# Fitting a nanobody to the strands and loops of a cupin

A lone tyrosine stood out among the largely aliphatic and polar residues of the binding site on this target, a cupin from Actinomycetes. All structures and binding outcomes described here were computed rather than measured, and may be mistaken.

Target sequence: MSTGSHGDVQLENEHFRVTQWTIEPGGVIPMHRHDFEYVVIPLVTDIMHVRNADGTEIEAALQTGVSYTRPAGSEHEVSNPHSSANIVFVEVEKLA

Starting nanobody: QVQLVETGGGLVQAGGSLRLSCAASGSTSNIKVMGWFRQAPGKEREFVATIDWSSGITYYADSVKGRFTISRDNGKNMVYLQMHSLKPEDTAIYYCAAFAYDPDTNLGLLVYWGQGTQVTVSS

This is the structural model for those sequences.
Amino acid sequence: MSTGSHGDVQLENEHFRVTQWTIEPGGVIPMHRHDFEYVVIPLVTDIMHVRNADGTEIEAALQTGVSYTRPAGSEHEVSNPHSSANIVFVEVEKLA
Amino acid sequence: QVQLVETGGGLVQAGGSLRLSCAASGSTSNIKVMGWFRQAPGKEREFVATIDWSSGITYYADSVKGRFTISRDNGKNMVYLQMHSLKPEDTAIYYCAAFAYDPDTNLGLLVYWGQGTQVTVSS
């Protein structure tokens, strides 16, 4: 069964891993935990839905090119329940 | 806290025009983006248009490009949506939205919503 999302690793070295994520309309990146601190760089403007491991839910606003950080240990499911367009963003994980 | 108040909704014939306004008040210094979303009966809420508060760079949903224009007045904390060539498919509740930094965490943008204003386009 397709999740309606995919990640494409653009580069990885000893310090960073850079992945572009796409979430199609109705798609989801299933519950996952981030082992590293990371930067999110939206490539589109839209609203993304986030369900945290503790059950809290938020609407994360994405503005093209406006970056933000997330701490290591973040655990969540991320979805595109409300848009007819792809949600696309880049994650830059700080490995070292 | 940011409060958003929309005005300008109403009933209009297809092909007509309307101008929506949204006033922001409260803790507005962290607002990065303002914009409009809409929700038609039985449908999901969808993006319409946003404007970056400082730079004025705009983004539009494909369905409204060429017909809608978003603009801002930073001095009055106002955002506007000028709608032309309205179609019955544009019938929806239109919500003003503000994307603002969380001042306590800097973990991304929070979204604040207005109460919405009804736009009805008759055929």
């Amino acid at each position: 069964m397709s999740t309606g999302s995919h990640g494409d690793v653009q580069l990885e070295n000893e310090h960073f891993r850079v992945t572009q994520w796409t979430i199609e309309p109705g798609g989801v990146i299933p519950m996952h935990r981030h082992d590293f601190e990371y930067v999110v760089i939206p490539l589109v403007t839209d609203i993304m839905h986030v369900r945290n491991a503790d059950g809290t839910e938020i609407e994360a606003a994405l503005q093209t090119g406006v970056s933000y950080t997330r701490p290591a240990g973040s655990e969540h499911e991320v979805s595109n329940p409300h848009s007819s367009a792809n949600i696309v963003f880049v994650e830059v994980e700080k490995l070292a | 806290q940011v409060q958003l108040v929309e005005t300008g909704g109403g009933l209009v014939q297809a092909g007509g025009s309307l101008r929506l306004s949204c006033a922001a008040s409260g803790s507005t210094s962290n607002i990065k983006v303002m914009g409009w979303f809409r929700q038609a009966p039985g449908k999901e809420r969808e993006f319409v248009a946003t404007i970056d508060w400082s730079s004025g760079i705009t983004y539009y949903a494909d369905s409204v490009k060429g017909r809608f224009t978003i603009s801002r007045d930073n001095g009055k904390n106002m955002v506007y949506l000028q709608m032309h060539s309205l179609k019955p498919e544009d019938t929806a509740i239109y919500y003003c939205a503000a994307f603002a930094y969380d001042p306590d965490t800097n973990l991304g943008l929070l979204v604040y919503w207005g109460q919405g204003t009804q736009v009805t386009v008759s055929s």

Numbering is sequential along each chain and follows no antibody scheme. In the starting model, Phe99, Leu109 and Val111 of the nanobody's CDR3 loop lay against a strand surface formed by target Ile47, Glu59 and Ala61. CDR1 and CDR2 met target Thr45, Gln63 and Thr64, and the framework added further contacts. Each trial mutated the working design, the best nanobody up to that point.

## 1. Position 99

With glutamine in place of Phe99, the nanobody was predicted to bind far more weakly. The CDR3 ring had rested on target Ile47 and Ala61, and the variant could not be placed reliably. A flexible amide was probably a poor match for these nonpolar side chains.

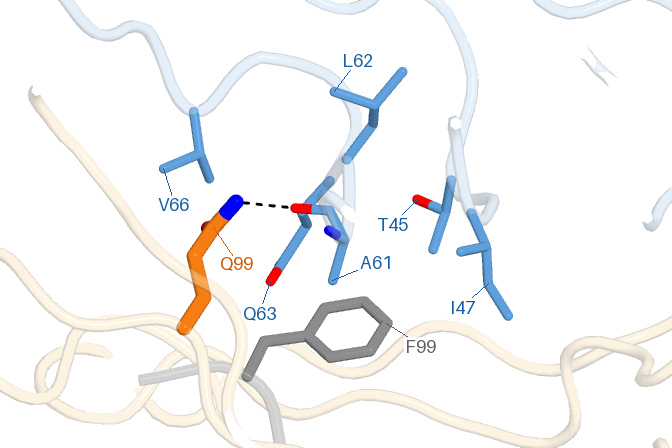
Glutamine (orange) in place of Phe99 (gray), with target residues (blue) including Ile47, Ala61 and Gln63. These views use one predicted model apiece and draw its polar contacts as dashes; the description keeps to bonds found in a majority of the models.

## 2. Position 110

Isoleucine in place of Leu110 ranked better and entered the working design. This CDR3 leucine had only grazed target Ala61, and isoleucine grazed both Glu59 and Ala61. Such light contacts did not explain the gain.

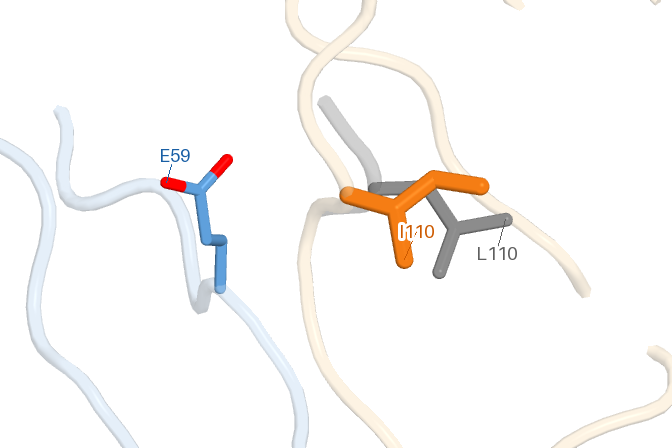
Isoleucine in place of Leu110, beside target Glu59.

## 3. Positions 99 and 111

Histidine in place of Phe99, with glutamate in place of Val111, brought a large predicted loss. The original pair had covered target Ile47, Glu59, Ala61 and Gln63, and no dependable pose remained. Added polarity over Ile47 or repulsion from Glu59 could have been responsible.

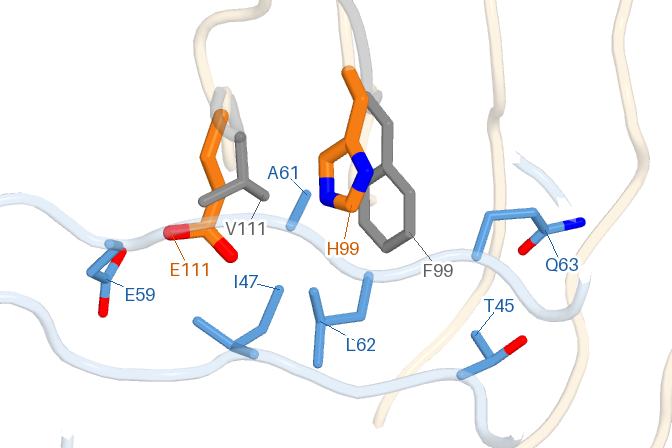
Histidine in place of Phe99 and glutamate in place of Val111, overlaid on the earlier pose near target Ile47 and Glu59.

## 4. Position 107

Serine in place of Leu107 left the ranking about the same and was not adopted. This CDR3 position traded packing against target Ile58 for glancing contacts with Tyr68, Thr69 and Arg70, suggesting that the leucine's contact was dispensable.

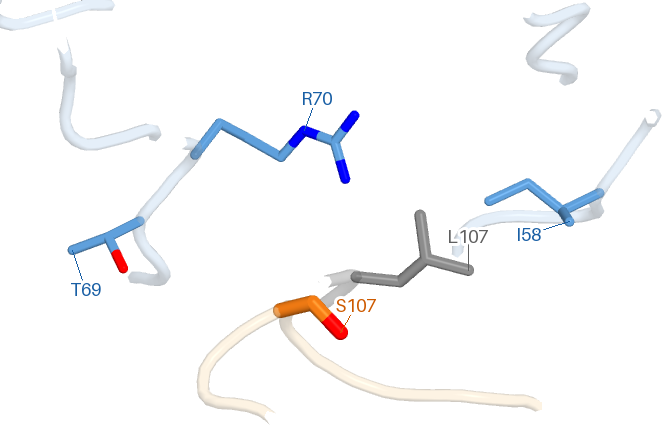
Serine in place of Leu107, with target Ile58, Thr69 and Arg70.

## 5. Position 109

Valine in place of Leu109 ranked far worse. Leucine had packed against target Ala61 and shared a backbone-to-backbone hydrogen bond with it, whereas the variant's position was uncertain. Valine has the same backbone groups, so its shorter reach or branching near the main chain may have spoiled the fit.

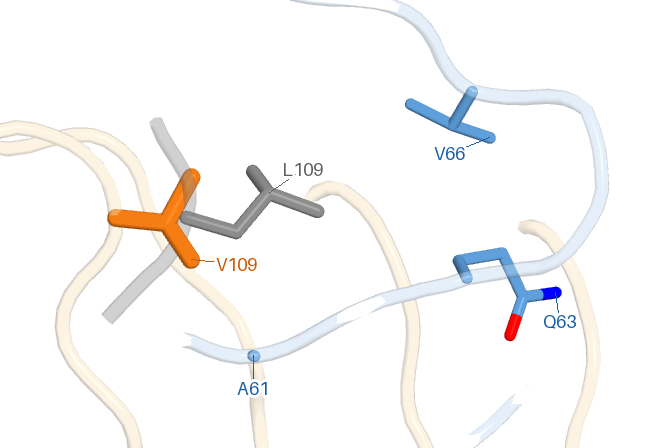
Valine in place of Leu109, overlaid on the earlier pose near target Ala61, Gln63 and Val66.

## 6. Positions 109 and 111

Phenylalanine in place of Leu109 and lysine in place of Val111 together gave a large predicted loss. The old residues had contacted target Ala61, Ile47 and Glu59, and the new complex was poorly defined. A charge beside Ile47 may have been costly, but neither mutation could be blamed separately.

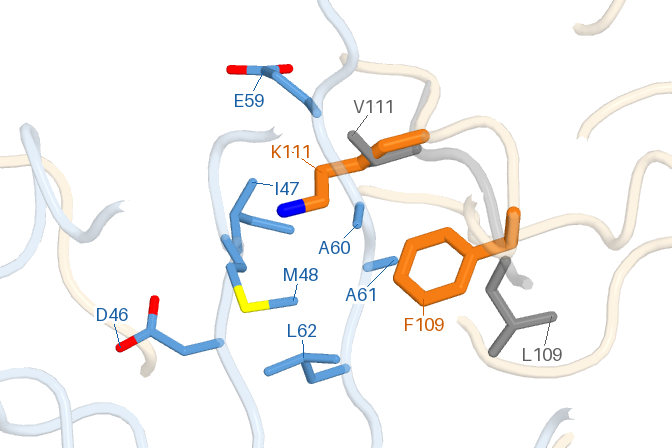
Phenylalanine in place of Leu109 and lysine in place of Val111, overlaid on the earlier pose near target Ile47, Glu59 and Ala61.

## 7. Position 109

Given lysine in place of Leu109, the nanobody was predicted to bind much more weakly. Leucine's close fit to target Ala61 gave way to an unreliable pose. That nonpolar surface probably offered a charged group little compensation for shedding water.

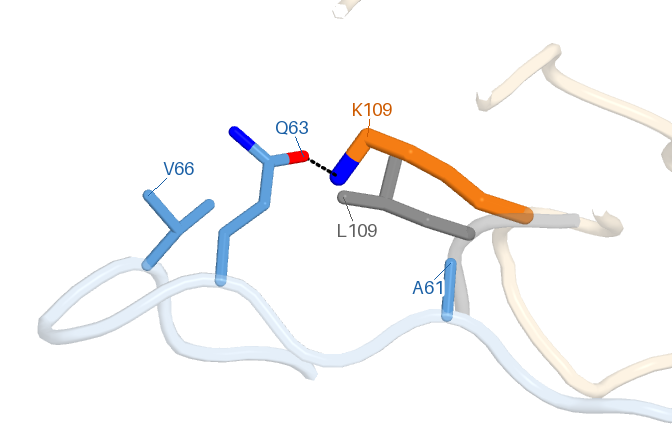
Lysine in place of Leu109, with target Ala61, Gln63 and Val66.

## 8. Position 59

Serine in place of Tyr59 ranked worse. The CDR2 tyrosine had lain against target Gln63 and Thr64, while serine merely brushed Thr45. Keeping a hydroxyl apparently did not make up for losing the ring's reach and broad face.

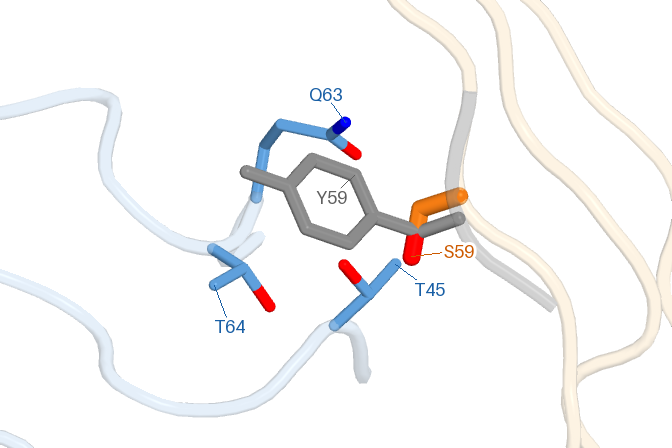
Serine in place of Tyr59, with target Thr45, Gln63 and Thr64.

## 9. Position 106

Glutamine in place of Asn106 made little predicted difference, and asparagine stayed. It had only skimmed target Arg70, and the longer amide found no lasting partner, consistent with a CDR3 position at the rim of the interface.

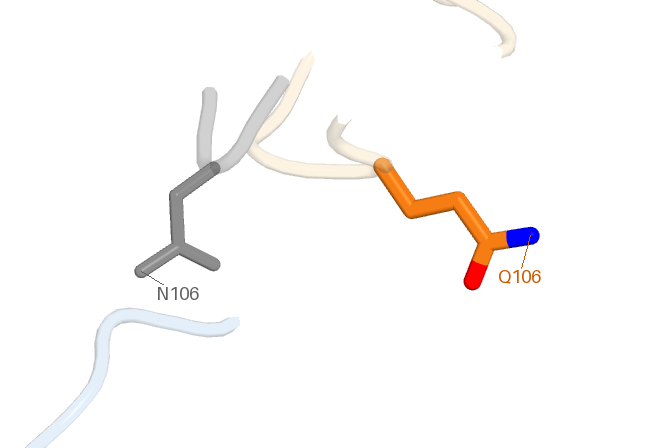
Glutamine in place of Asn106, with the earlier nanobody overlaid on the new pose and no target residue close enough to draw.

## 10. Position 111

Leucine in place of Val111 produced a large predicted loss. Valine had fitted against target Ile47 and Glu59, but the variant had no convincing pose. Since both side chains are nonpolar, size or shape was the likely difficulty.

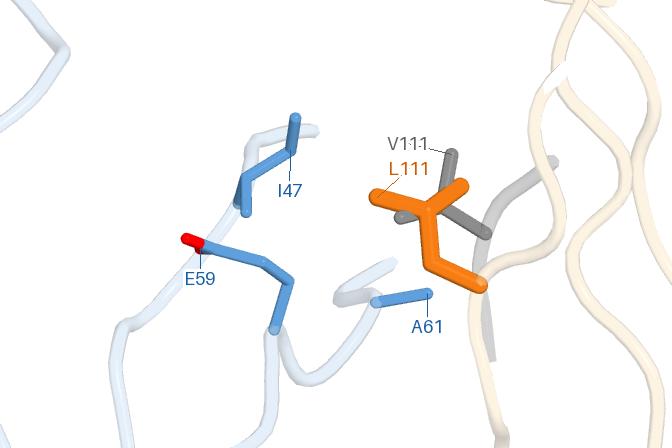
Leucine in place of Val111, with target Ile47, Glu59 and Ala61.

## 11. Positions 50 and 106

Asparagine in place of Thr50, combined with arginine in place of Asn106, ranked far worse. In CDR2, Thr50 had packed against target Thr45 and hydrogen-bonded to Gln63, while Asn106 had scarcely reached target Arg70. With no trustworthy pose, disruption of the threonine's contacts and repulsion between arginines both remained possible causes.

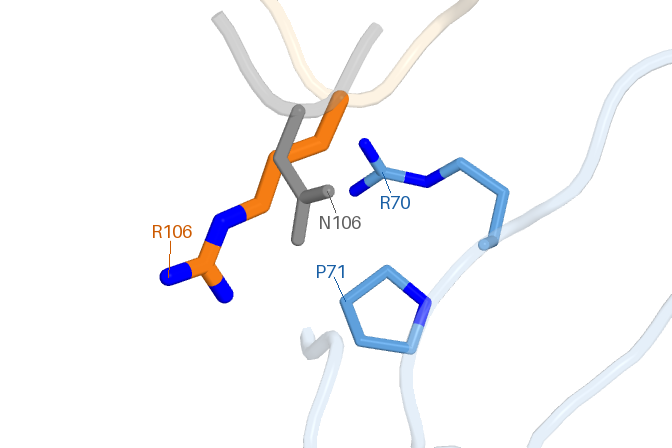
Arginine in place of Asn106, with target Arg70 and Pro71.

## 12. Position 52

With leucine in place of Asp52, the nanobody was predicted to bind more tightly, and the mutation joined Ile110 in the working design. The CDR2 aspartate had hardly touched target Gln63, whereas leucine packed against it. A nonpolar side chain probably covered this loop at less cost in lost hydration than a carboxylate.

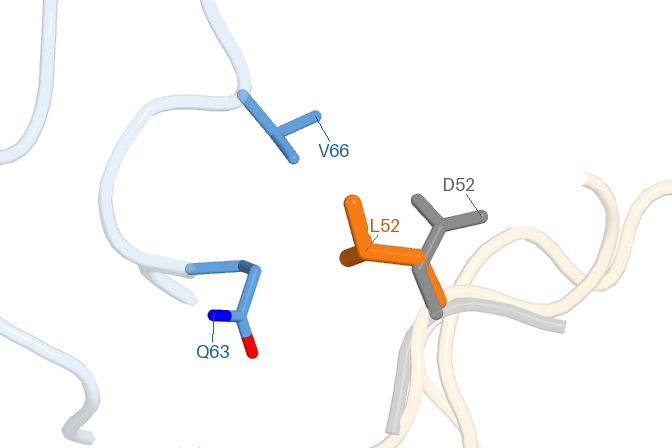
Leucine in place of Asp52, with target Gln63 and Val66.

## 13. Positions 108 and 111

Isoleucine in place of Gly108 and arginine in place of Val111 ranked far worse as a pair. Glycine had grazed target Tyr68, and isoleucine packed against both Ile58 and Tyr68. Arginine kept valine's contact with target Ile47 and formed a salt bridge with Glu59, but that glutamate lost its salt bridge to nanobody Arg45 and its hydrogen bond to nanobody Trp113. The new ion pair may have displaced more valuable framework interactions.

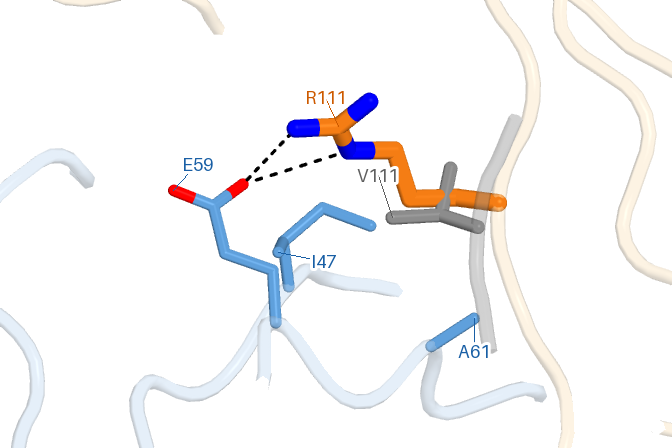
Arginine in place of Val111, with target Ile47, Glu59 and Ala61.

## 14. Positions 33 and 110

Alanine in place of Val33, with arginine in place of Ile110, ranked about level, and neither was kept. Alanine preserved the CDR1 contact with target Gln63, and arginine exchanged light contacts at Glu59 and Ala61 for packing against Ile58. Nanobody Leu109 gained contact with target Val66 as nanobody Tyr59 lost Gln63, so the changes may have offset one another.

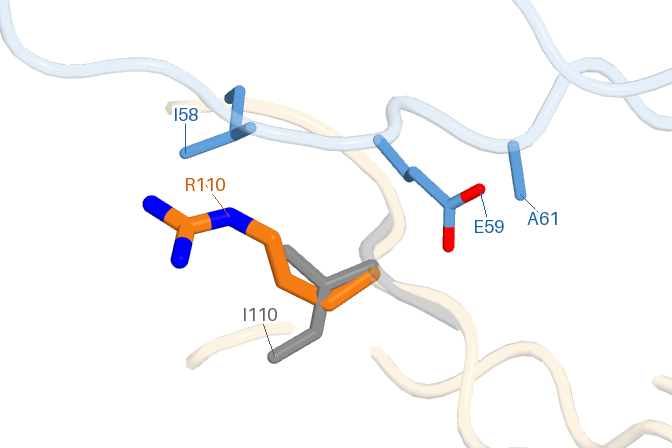
Arginine in place of Ile110, with target Ile58, Glu59 and Ala61.

## 15. Positions 33 and 52

Leucine in place of Val33, alongside arginine in place of Leu52, led to a large predicted loss. Both original residues had leaned on target Gln63, and the variant could not be positioned with confidence. Crowding from either larger side chain was plausible, as was a penalty for the charge.

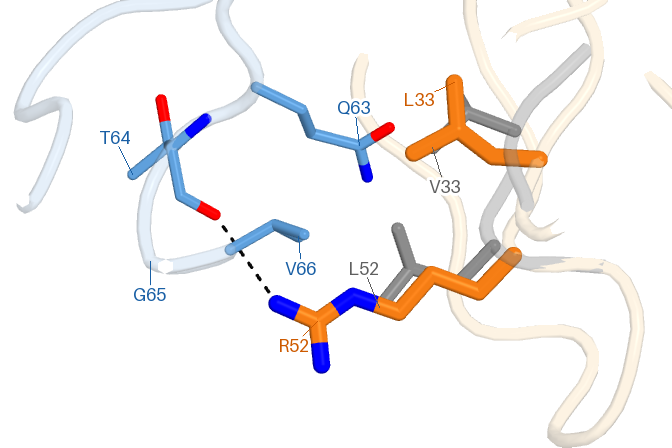
Leucine in place of Val33 and arginine in place of Leu52, near target Gln63 and Val66.

## 16. Position 108

Leucine in place of Gly108 left predicted binding essentially unchanged, so the working design kept glycine. A faint CDR3 contact with target Tyr68 became packing against Ile58 and Tyr68. The added contact was evidently not enough by itself.

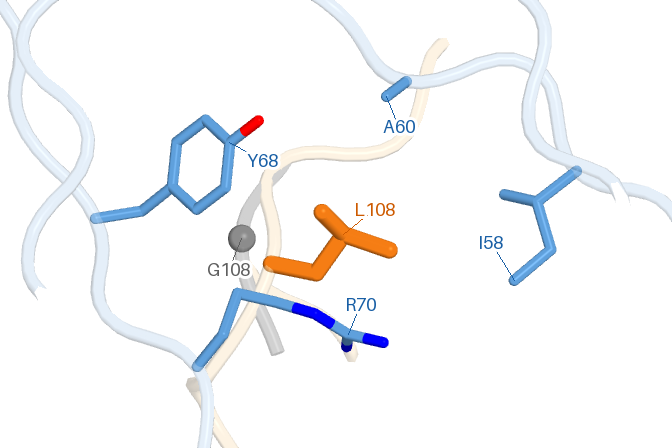
Leucine in place of Gly108, with target Ile58, Ala60, Tyr68 and Arg70.

## 17. Positions 59 and 99

Carrying asparagine in place of Tyr59 and valine in place of Phe99, the nanobody was predicted to bind far more weakly. The rings had together covered target Thr45, Ile47, Ala61, Gln63 and Thr64, and no reliable complex emerged without them. Earlier single mutations at these positions suggested that both changes could have contributed.

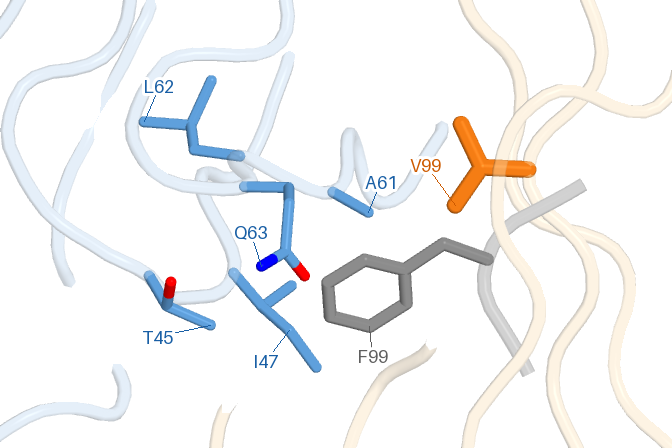
Valine in place of Phe99, near target Thr45, Ile47, Ala61 and Gln63.

## 18. Position 52

Tryptophan in place of Leu52 ranked far worse. The indole retained contact with target Gln63 and reached Val66, but nanobody Phe99 lost its packing against target Thr45. The bulky ring may have shifted the neighboring interface.

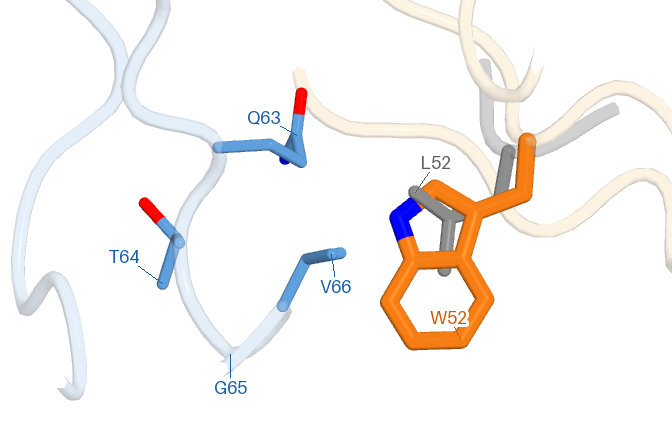
Tryptophan in place of Leu52, beside the target loop from Gln63 to Val66.

## 19. Positions 108 and 109

Leucine in place of Gly108, with tyrosine in place of Leu109, gave a predicted gain, and both were kept. Where glycine had only brushed target Tyr68, leucine packed against Ile58, Ala60 and Tyr68. Tyrosine preserved the backbone hydrogen bond and packing with target Ala61 and extended to Val66 and Tyr68. Because Leu108 alone had been neutral, the gain probably depended on the ring's wider coverage, whether alone or in cooperation with the leucine.

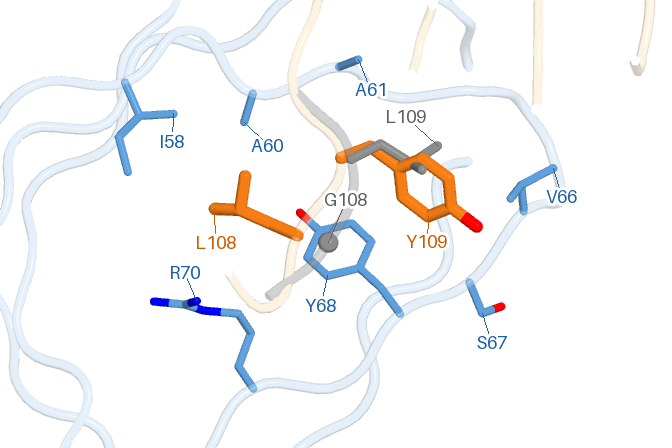
Leucine in place of Gly108 and tyrosine in place of Leu109, near target Ile58, Ala61, Val66 and Tyr68.

## The resulting design and the target's preferences

The best design came from trial 19 and carried Leu52, Leu108, Tyr109 and Ile110. It ranked far better than the starting nanobody, and its interface was modelled with confidence.

Final sequence: QVQLVETGGGLVQAGGSLRLSCAASGSTSNIKVMGWFRQAPGKEREFVATILWSSGITYYADSVKGRFTISRDNGKNMVYLQMHSLKPEDTAIYYCAAFAYDPDTNLLYIVYWGQGTQVTVSS

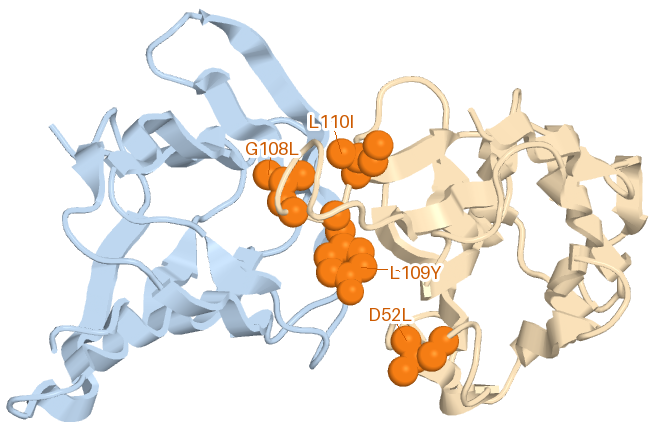
The final complex, with the target pale blue, the nanobody pale orange and the side chains that differ from the start as orange spheres.

The predictions favored closely fitted, uncharged side chains over the target's strands: phenylalanine at nanobody position 99 against Ile47 and Ala61, and compact valine at 111 against Ile47 and Glu59. Tyrosine at 109, paired with leucine at 108, kept the backbone bond to target Ala61 and spread the interface across Tyr68. Framework Phe37, Phe47 and Trp113 supported this surface in the model but were never varied.

Around target Gln63, the predictions favored leucine at nanobody position 52 and tyrosine at 59, with Thr50 supplying a hydrogen bond. Isoleucine was preferred to leucine at 110 for unclear reasons, while 106 and 107 each tolerated a polar replacement.

The changes predicted to weaken binding were removal of the rings at 59 and 99, valine or lysine at 109, and excess bulk at 52 or 111. Every variant with a charge at 111 also ranked far worse, although each carried a second mutation. On this surface, the predictions favored adding contacts while leaving the established packing, and the hydrogen bond from nanobody Trp113 to target Glu59, intact.